# Reading the interface between a nanobody and PqqD

The starting design is a 125-residue nanobody that rests all three of its binding loops, CDR1, CDR2 and CDR3, against a largely helical face of its target, the pyrroloquinoline quinone biosynthesis peptide chaperone PqqD from Burkholderiales. Every complex here is modeled, and every binding outcome is a prediction rather than a measurement.

Target sequence: MNTALPLLSEHLRMRYEPAHAVWMLFLPDGVMKLNDSAAEIIRRCDGRHTVQAIVNELEELFETSGIATQVQTLIDEGTRRGWLV

Starting nanobody: EVQLVESGGGLVQPGGSLTLSCAASGFTFGLRPVAWYRQAPGKKRELVAGITALKRVDYMDSVKGRFTISRDNAKNSVYLQMNSLRAEDTAVYYCATSTDIFIFTEPSESDYDLWGQGTLVTVSS

Modelled complex:
Amino acid sequence: MNTALPLLSEHLRMRYEPAHAVWMLFLPDGVMKLNDSAAEIIRRCDGRHTVQAIVNELEELFETSGIATQVQTLIDEGTRRGWLV
Amino acid sequence: EVQLVESGGGLVQPGGSLTLSCAASGFTFGLRPVAWYRQAPGKKRELVAGITALKRVDYMDSVKGRFTISRDNAKNSVYLQMNSLRAEDTAVYYCATSTDIFIFTEPSESDYDLWGQGTLVTVSS
């Protein structure tokens, strides 16, 4: 179930890697490089942002509009993978 | 109804310049990365340049310093400014993006599932 306040699982963490200029997602058994959009969405999955608040912040950051479905779809997939709760 | 439309190709002399455009129709680029690929006759298609939603850019080595990719989210368009053109730049140039935003990492060519029809660039005397 995708909650009103998505939260990165306590078993995962994010860290910025300056040498490669990317955000890394640390999983219990691996590490992956996140693309910019995924990183900005997941960074805001702190249990304190609604999905709409995430959309609003990212529309400003990306200077775009109409990304609500794209944000929700990524969050839904993160939830399906067990990365977000 | 969802498509990408490239434009701006043509015939140009060595040392010349062209600006390619890629417009999204029926959807918003939004959070998606966009890339320019090119394919010369008898050669494998190759990545030329990519741009993220935050406008972070990457280029193949042979075009670095000569080509500039840019993005205008308000116009739902991506551009490739090509300067100091050489004969080896002759190719059909394609704009590509991914409709599948389940890609959490940098996309590979196989992750791009929406492609334009291409625009021909010919660099010849």

Numbering runs sequentially along each chain, not by an antibody scheme. In CDR1, Leu31 nestles among target Phe62, Ile67, Gln70 and Val71. In CDR2, Thr52, Leu54 and Arg56 gather around target Asp36. In CDR3, Phe104 occupies a pocket lined by target Ala38, Ile42, Leu74, Glu77, Arg81 and Trp83.

Each step makes mutations in the current lead, which is initially this nanobody.

## Around the three loops

Q: Does F102H impair binding to the target?

A: No, predicted binding is about the same, and the lead stays. In CDR3, histidine lies against target Thr73 and Glu77 just as phenylalanine does, suggesting that this polar patch accepts either ring.

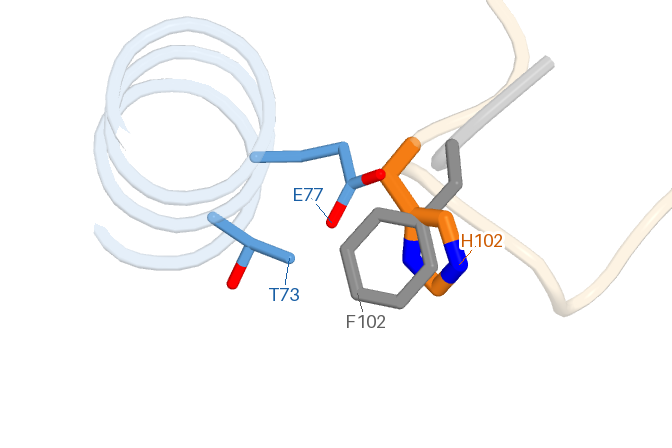
F102H beside target Thr73 and Glu77, with the old side chain gray, the new one orange and target residues blue. Only one of the repeated predictions is pictured each time, with dashes for its possible hydrogen bonds; the description keeps to bonds found in a majority of the models.

Q: Does G30I leave affinity intact?

A: No, predicted affinity drops sharply. Gly30 in CDR1 only grazes target Thr64, Ile67 and Gln70. Isoleucine settles against Ile67, but binder Leu31 loses both that contact and its backbone hydrogen bond to target Gln70. A side chain here seems to unseat its neighbor.

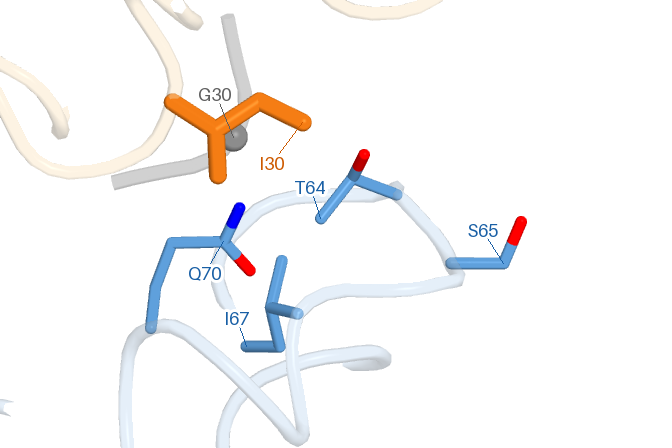
G30I with target Thr64, Ser65, Ile67 and Gln70.

Q: Is the nanobody a worse binder than the current lead after L31F and R56I?

A: Yes, it is predicted to bind far worse. The pair enlarges binder Leu31 and removes the charge that binder Arg56 offers target Asp36. Either could matter, but the variant cannot be placed reliably on the target, so its contacts are unknown.

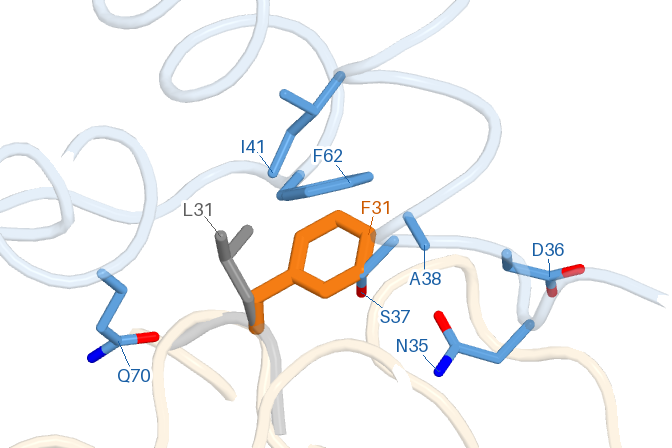
L31F, laid onto the earlier design's pose, with target Asn35, Asp36, Ser37, Ala38, Ile41, Phe62 and Gln70.

Q: What should T52H with F104D do to target engagement?

A: Much weaker engagement is predicted. Binder residue 52 loses its hydrogen bond to target Asp36, and the pose shifts, leaving Asp104 outside the pocket, by target Val22, Lys33 and Asn35. A carboxylate probably suits that largely greasy pocket poorly, though the two mutations are not separated.

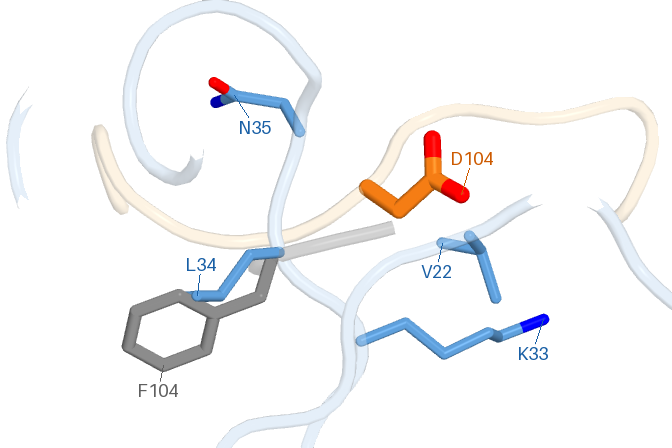
F104D with target Val22, Lys33, Leu34 and Asn35, the old binder laid onto the new pose.

Q: True or false: T28S with G30D changes binding very little.

A: False; modeled binding deteriorates badly. Binder residues 28 and 31 lose their backbone hydrogen bonds to target Gln70, which the new aspartate merely brushes. This echoes G30I, although T28S may contribute.

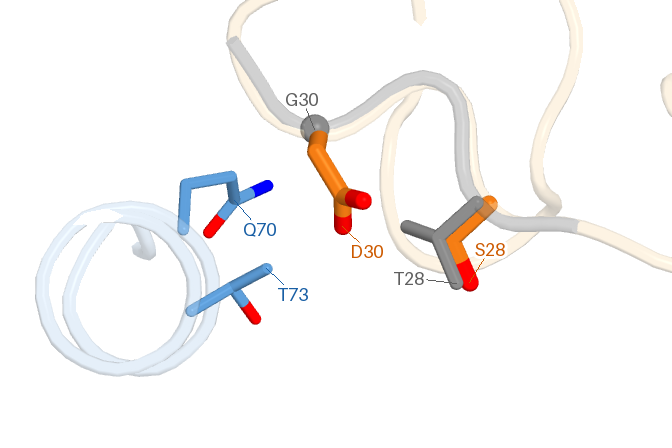
G30D and T28S with target Gln70 and Thr73, the old binder laid onto the new pose.

## The CDR2 patch and the loop flanks

Q: Does L54Y impair binding?

A: Yes, predicted binding is impaired. Tyrosine keeps leucine's partners, target Asp36, Glu40, Leu61 and Phe62, but neighboring binder Lys55 loses its salt bridge to target Glu63. The larger ring may disturb how CDR2 sits.

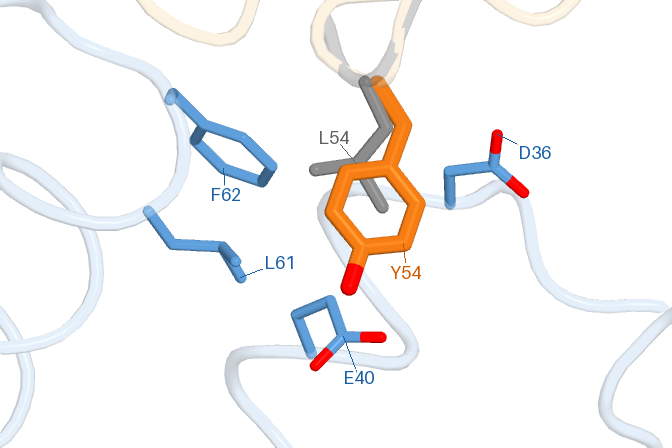
L54Y with target Asp36, Glu40, Leu61 and Phe62.

Q: Do F29L and S98I leave affinity unchanged?

A: No, predicted affinity increases, and both mutations join the current lead. Binder residue 29 only skims target Gln70 before and after, while residue 98 in CDR3 makes no lasting contact in either form. These contacts do not explain the gain or show which mutation supplies it.

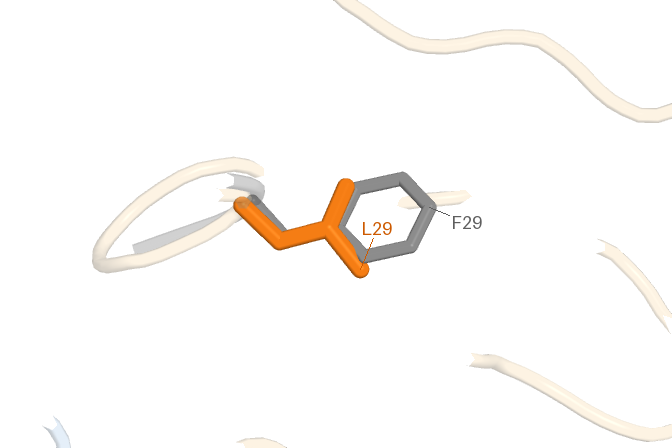
F29L, with no target residue near enough to draw.

Q: Is the nanobody a worse binder than the current lead after F102D?

A: No, it is predicted to bind about the same, and the lead is unchanged. In the updated lead, Phe102 meets target Ser37, Ala38 and Leu74. Aspartate instead sits against target Glu77, despite their like charges. The position appears forgiving.

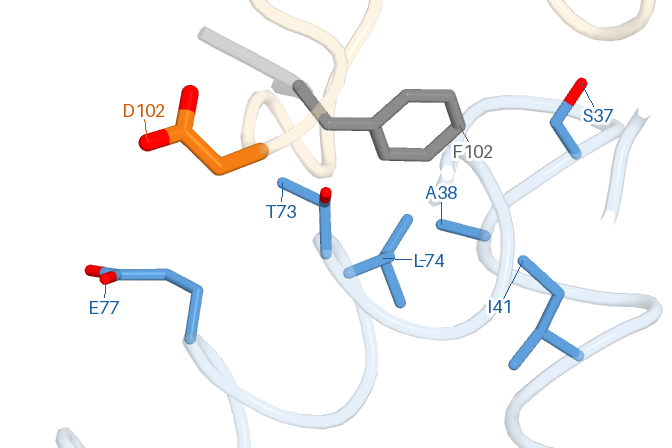
F102D with target Ser37, Ala38, Ile41, Thr73, Leu74 and Glu77.

Q: What should T52H with L54V do to engagement?

A: Weaker engagement is expected. Histidine still touches target Asp36 but lacks threonine's hydrogen bond, and the shorter valine no longer reaches target Leu61. Binder Thr28 also loses its bond to target Gln70. Either mutation could be responsible.

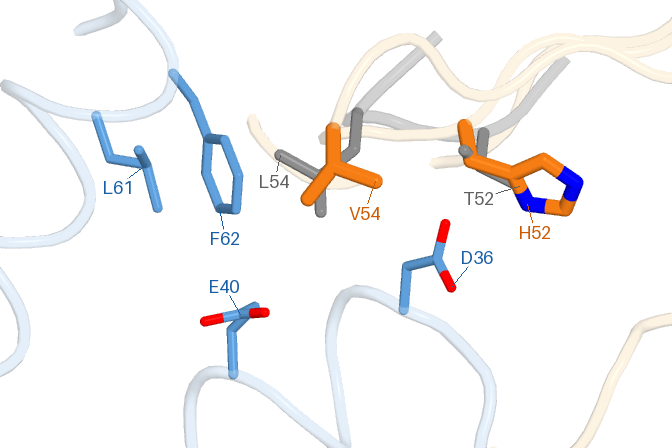
L54V and T52H with target Asp36, Glu40, Leu61 and Phe62.

## The CDR3 pocket and the CDR1 turn

Q: True or false: F104W with T105L changes binding very little.

A: False; predicted binding deteriorates. Tryptophan stays in the pocket and finds new partners, including target Leu25, Leu34 and Leu84, but gives up Ala38, Glu77 and Arg81. Binder residue 105 still meets target Met32 but loses its backbone hydrogen bond to target Asn35. The new contacts apparently fail to repay the pair's costs.

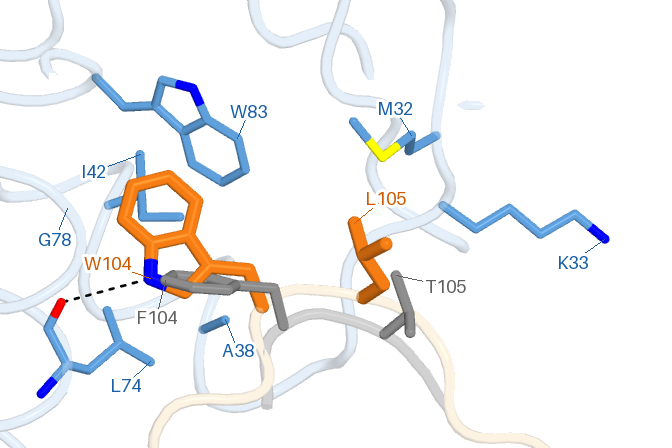
F104W and T105L with target Met32, Lys33, Ala38, Ile42, Leu74, Gly78 and Trp83.

Q: Does I103K impair binding?

A: No, modeled binding is left intact, and the lead keeps isoleucine. This CDR3 residue bonds to target Asn35 through its backbone, which lysine does too. That probably explains why such a different side chain is tolerated.

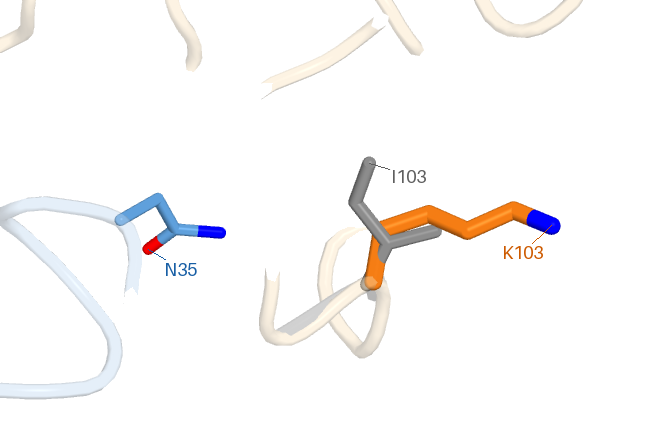
I103K beside target Asn35.

Q: Does G30Y leave affinity intact?

A: No, computed affinity falls steeply. Tyrosine makes only glancing contact with target Thr64, Ser65 and Ile67, while target Gln70 loses its hydrogen bonds to binder Thr28 and Leu31 and its contact with binder Arg32. Glycine may permit a backbone shape or close approach that these interactions need.

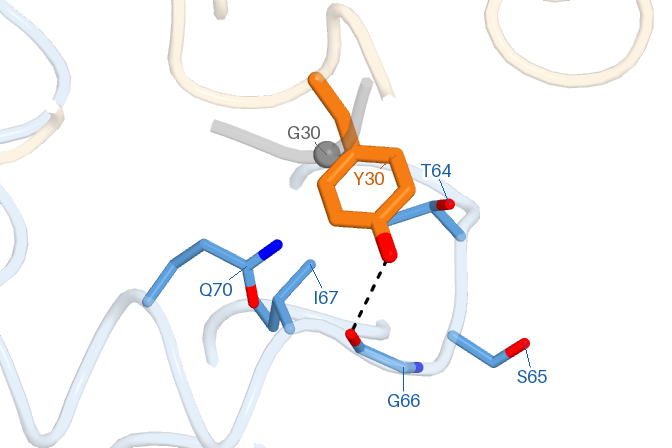
G30Y with target Thr64, Ser65, Gly66, Ile67 and Gln70.

## Target Asp36 and the surrounding face

Q: Is the nanobody a worse binder than the current lead after T52N?

A: No, it is predicted to bind better, and T52N is carried forward. Like threonine, asparagine touches target Asp36 and hydrogen-bonds to it. Its amide may offer better geometry, but the unchanged contacts leave the reason open.

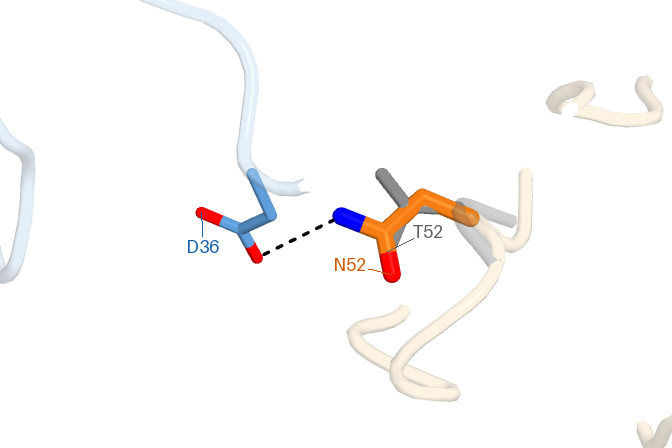
T52N beside target Asp36.

Q: What should L29Q with E106Q do to engagement?

A: Weaker engagement is predicted. Binder residue 29 loses its faint contact with target Gln70, and residue 106 in CDR3 remains at the fringe of target Lys33 and Asn35. Binder Arg32 even gains a hydrogen bond to Gln70, so the contacts offer no clear explanation.

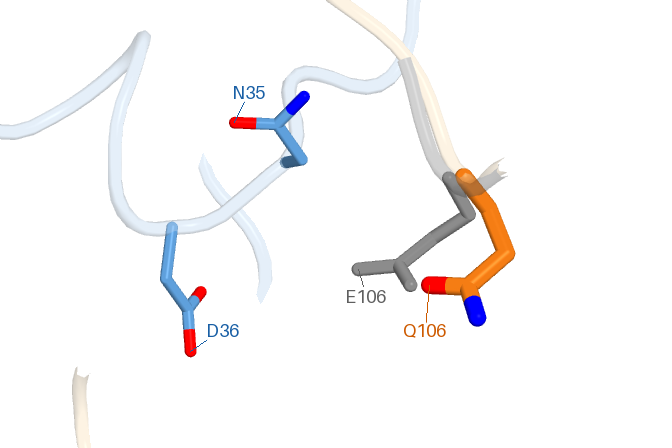
E106Q with target Asn35 and Asp36.

Q: True or false: N52R changes binding very little.

A: False; predicted binding deteriorates. A positive charge looks attractive beside target Asp36, yet arginine touches it without forming a salt bridge, and asparagine's hydrogen bond disappears. A short, well-placed donor seems to matter more here than charge.

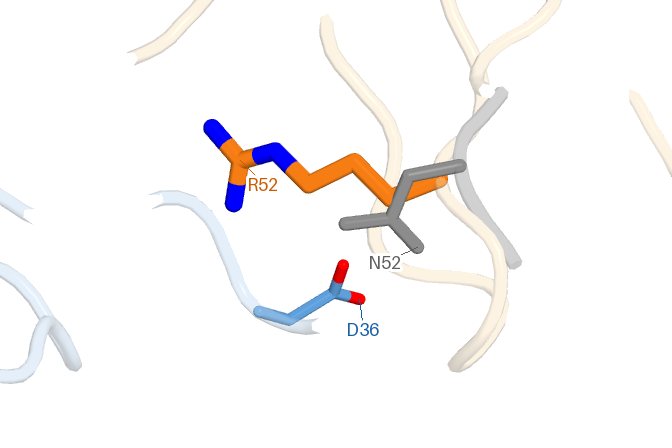
N52R beside target Asp36.

Q: Do A53L and R56Y impair binding?

A: Yes, predicted binding is severely impaired. Tyrosine stays against target Asp36 and bonds to it through the backbone, but arginine's salt bridge and its hydrogen bond to the backbone of target Ala21 are gone. Leu53 keeps alanine's contact with target Phe62 and adds Glu40, while binder Leu31 loses Phe62 and binder Leu54 loses target Asp36 and Leu61. Crowding and lost charge are both plausible causes.

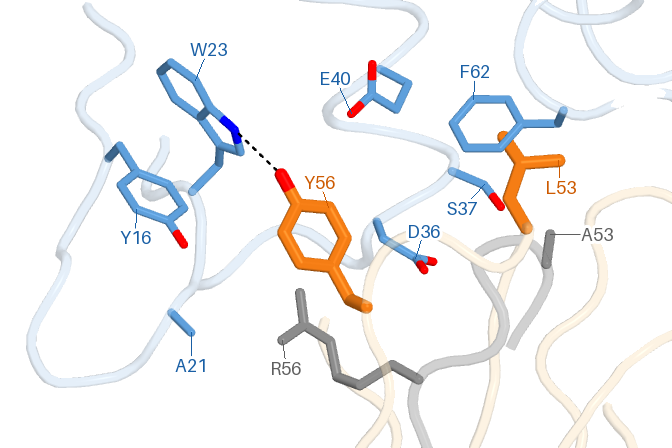
R56Y and A53L with target Tyr16, Ala21, Trp23, Asp36, Ser37, Glu40 and Phe62.

Q: Do G30A and F104Y leave affinity intact?

A: No, predicted affinity drops sharply. Binder Tyr104 leaves the pocket for target Lys33 and loses the backbone bonds to target Asn35, perhaps because its hydroxyl is hard to bury. Binder Ala30 hardly meets the target, and Leu31 loses its bond to target Gln70, as in every variant that replaces this glycine. Neither mutation can be blamed alone.

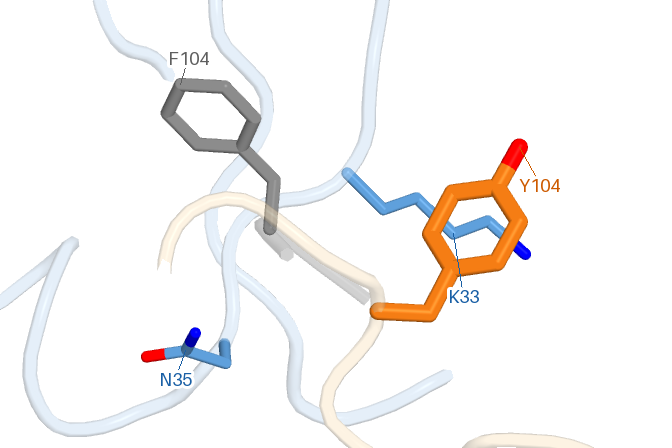
F104Y with target Lys33 and Asn35, the old binder laid onto the new pose.

## The whole interface

The best design overall carries F29L, T52N and S98I. It is predicted to bind better than the start, and its interface is modeled with confidence.

Final nanobody: EVQLVESGGGLVQPGGSLTLSCAASGFTLGLRPVAWYRQAPGKKRELVAGINALKRVDYMDSVKGRFTISRDNAKNSVYLQMNSLRAEDTAVYYCATITDIFIFTEPSESDYDLWGQGTLVTVSS

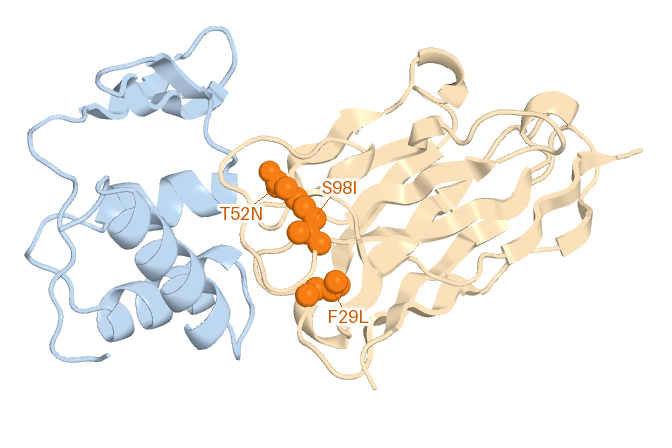
The final complex, with the target pale blue, the binder pale orange and side chains that differ from the start as orange spheres.

In CDR1, the predictions favor Gly30 beside Leu31, whose side chain covers target Phe62 and Ile67 while its backbone bonds to target Ser37 and Gln70. In CDR2, they favor a compact hydrogen-bonding residue at 52, preferably asparagine, and leucine at 54. The best design also keeps a small Ala53, with positive Lys55 and Arg56 facing target Glu63 and Asp36.

In CDR3, the predictions favor Phe104 in the hydrophobic pocket, with the surrounding backbone bonded to target Asn35. Binder positions 102 and 103 tolerate the polar and charged replacements tried, and Leu29 with Ile98 helps for reasons the contacts do not reveal.

The changes to avoid in the binder are a side chain at 30, arginine at 52 and tyrosine at 54. Extra bulk at 31 or 53, loss of charge at 56 and replacement of Phe104 also look unfavorable, though that evidence comes only from paired mutations.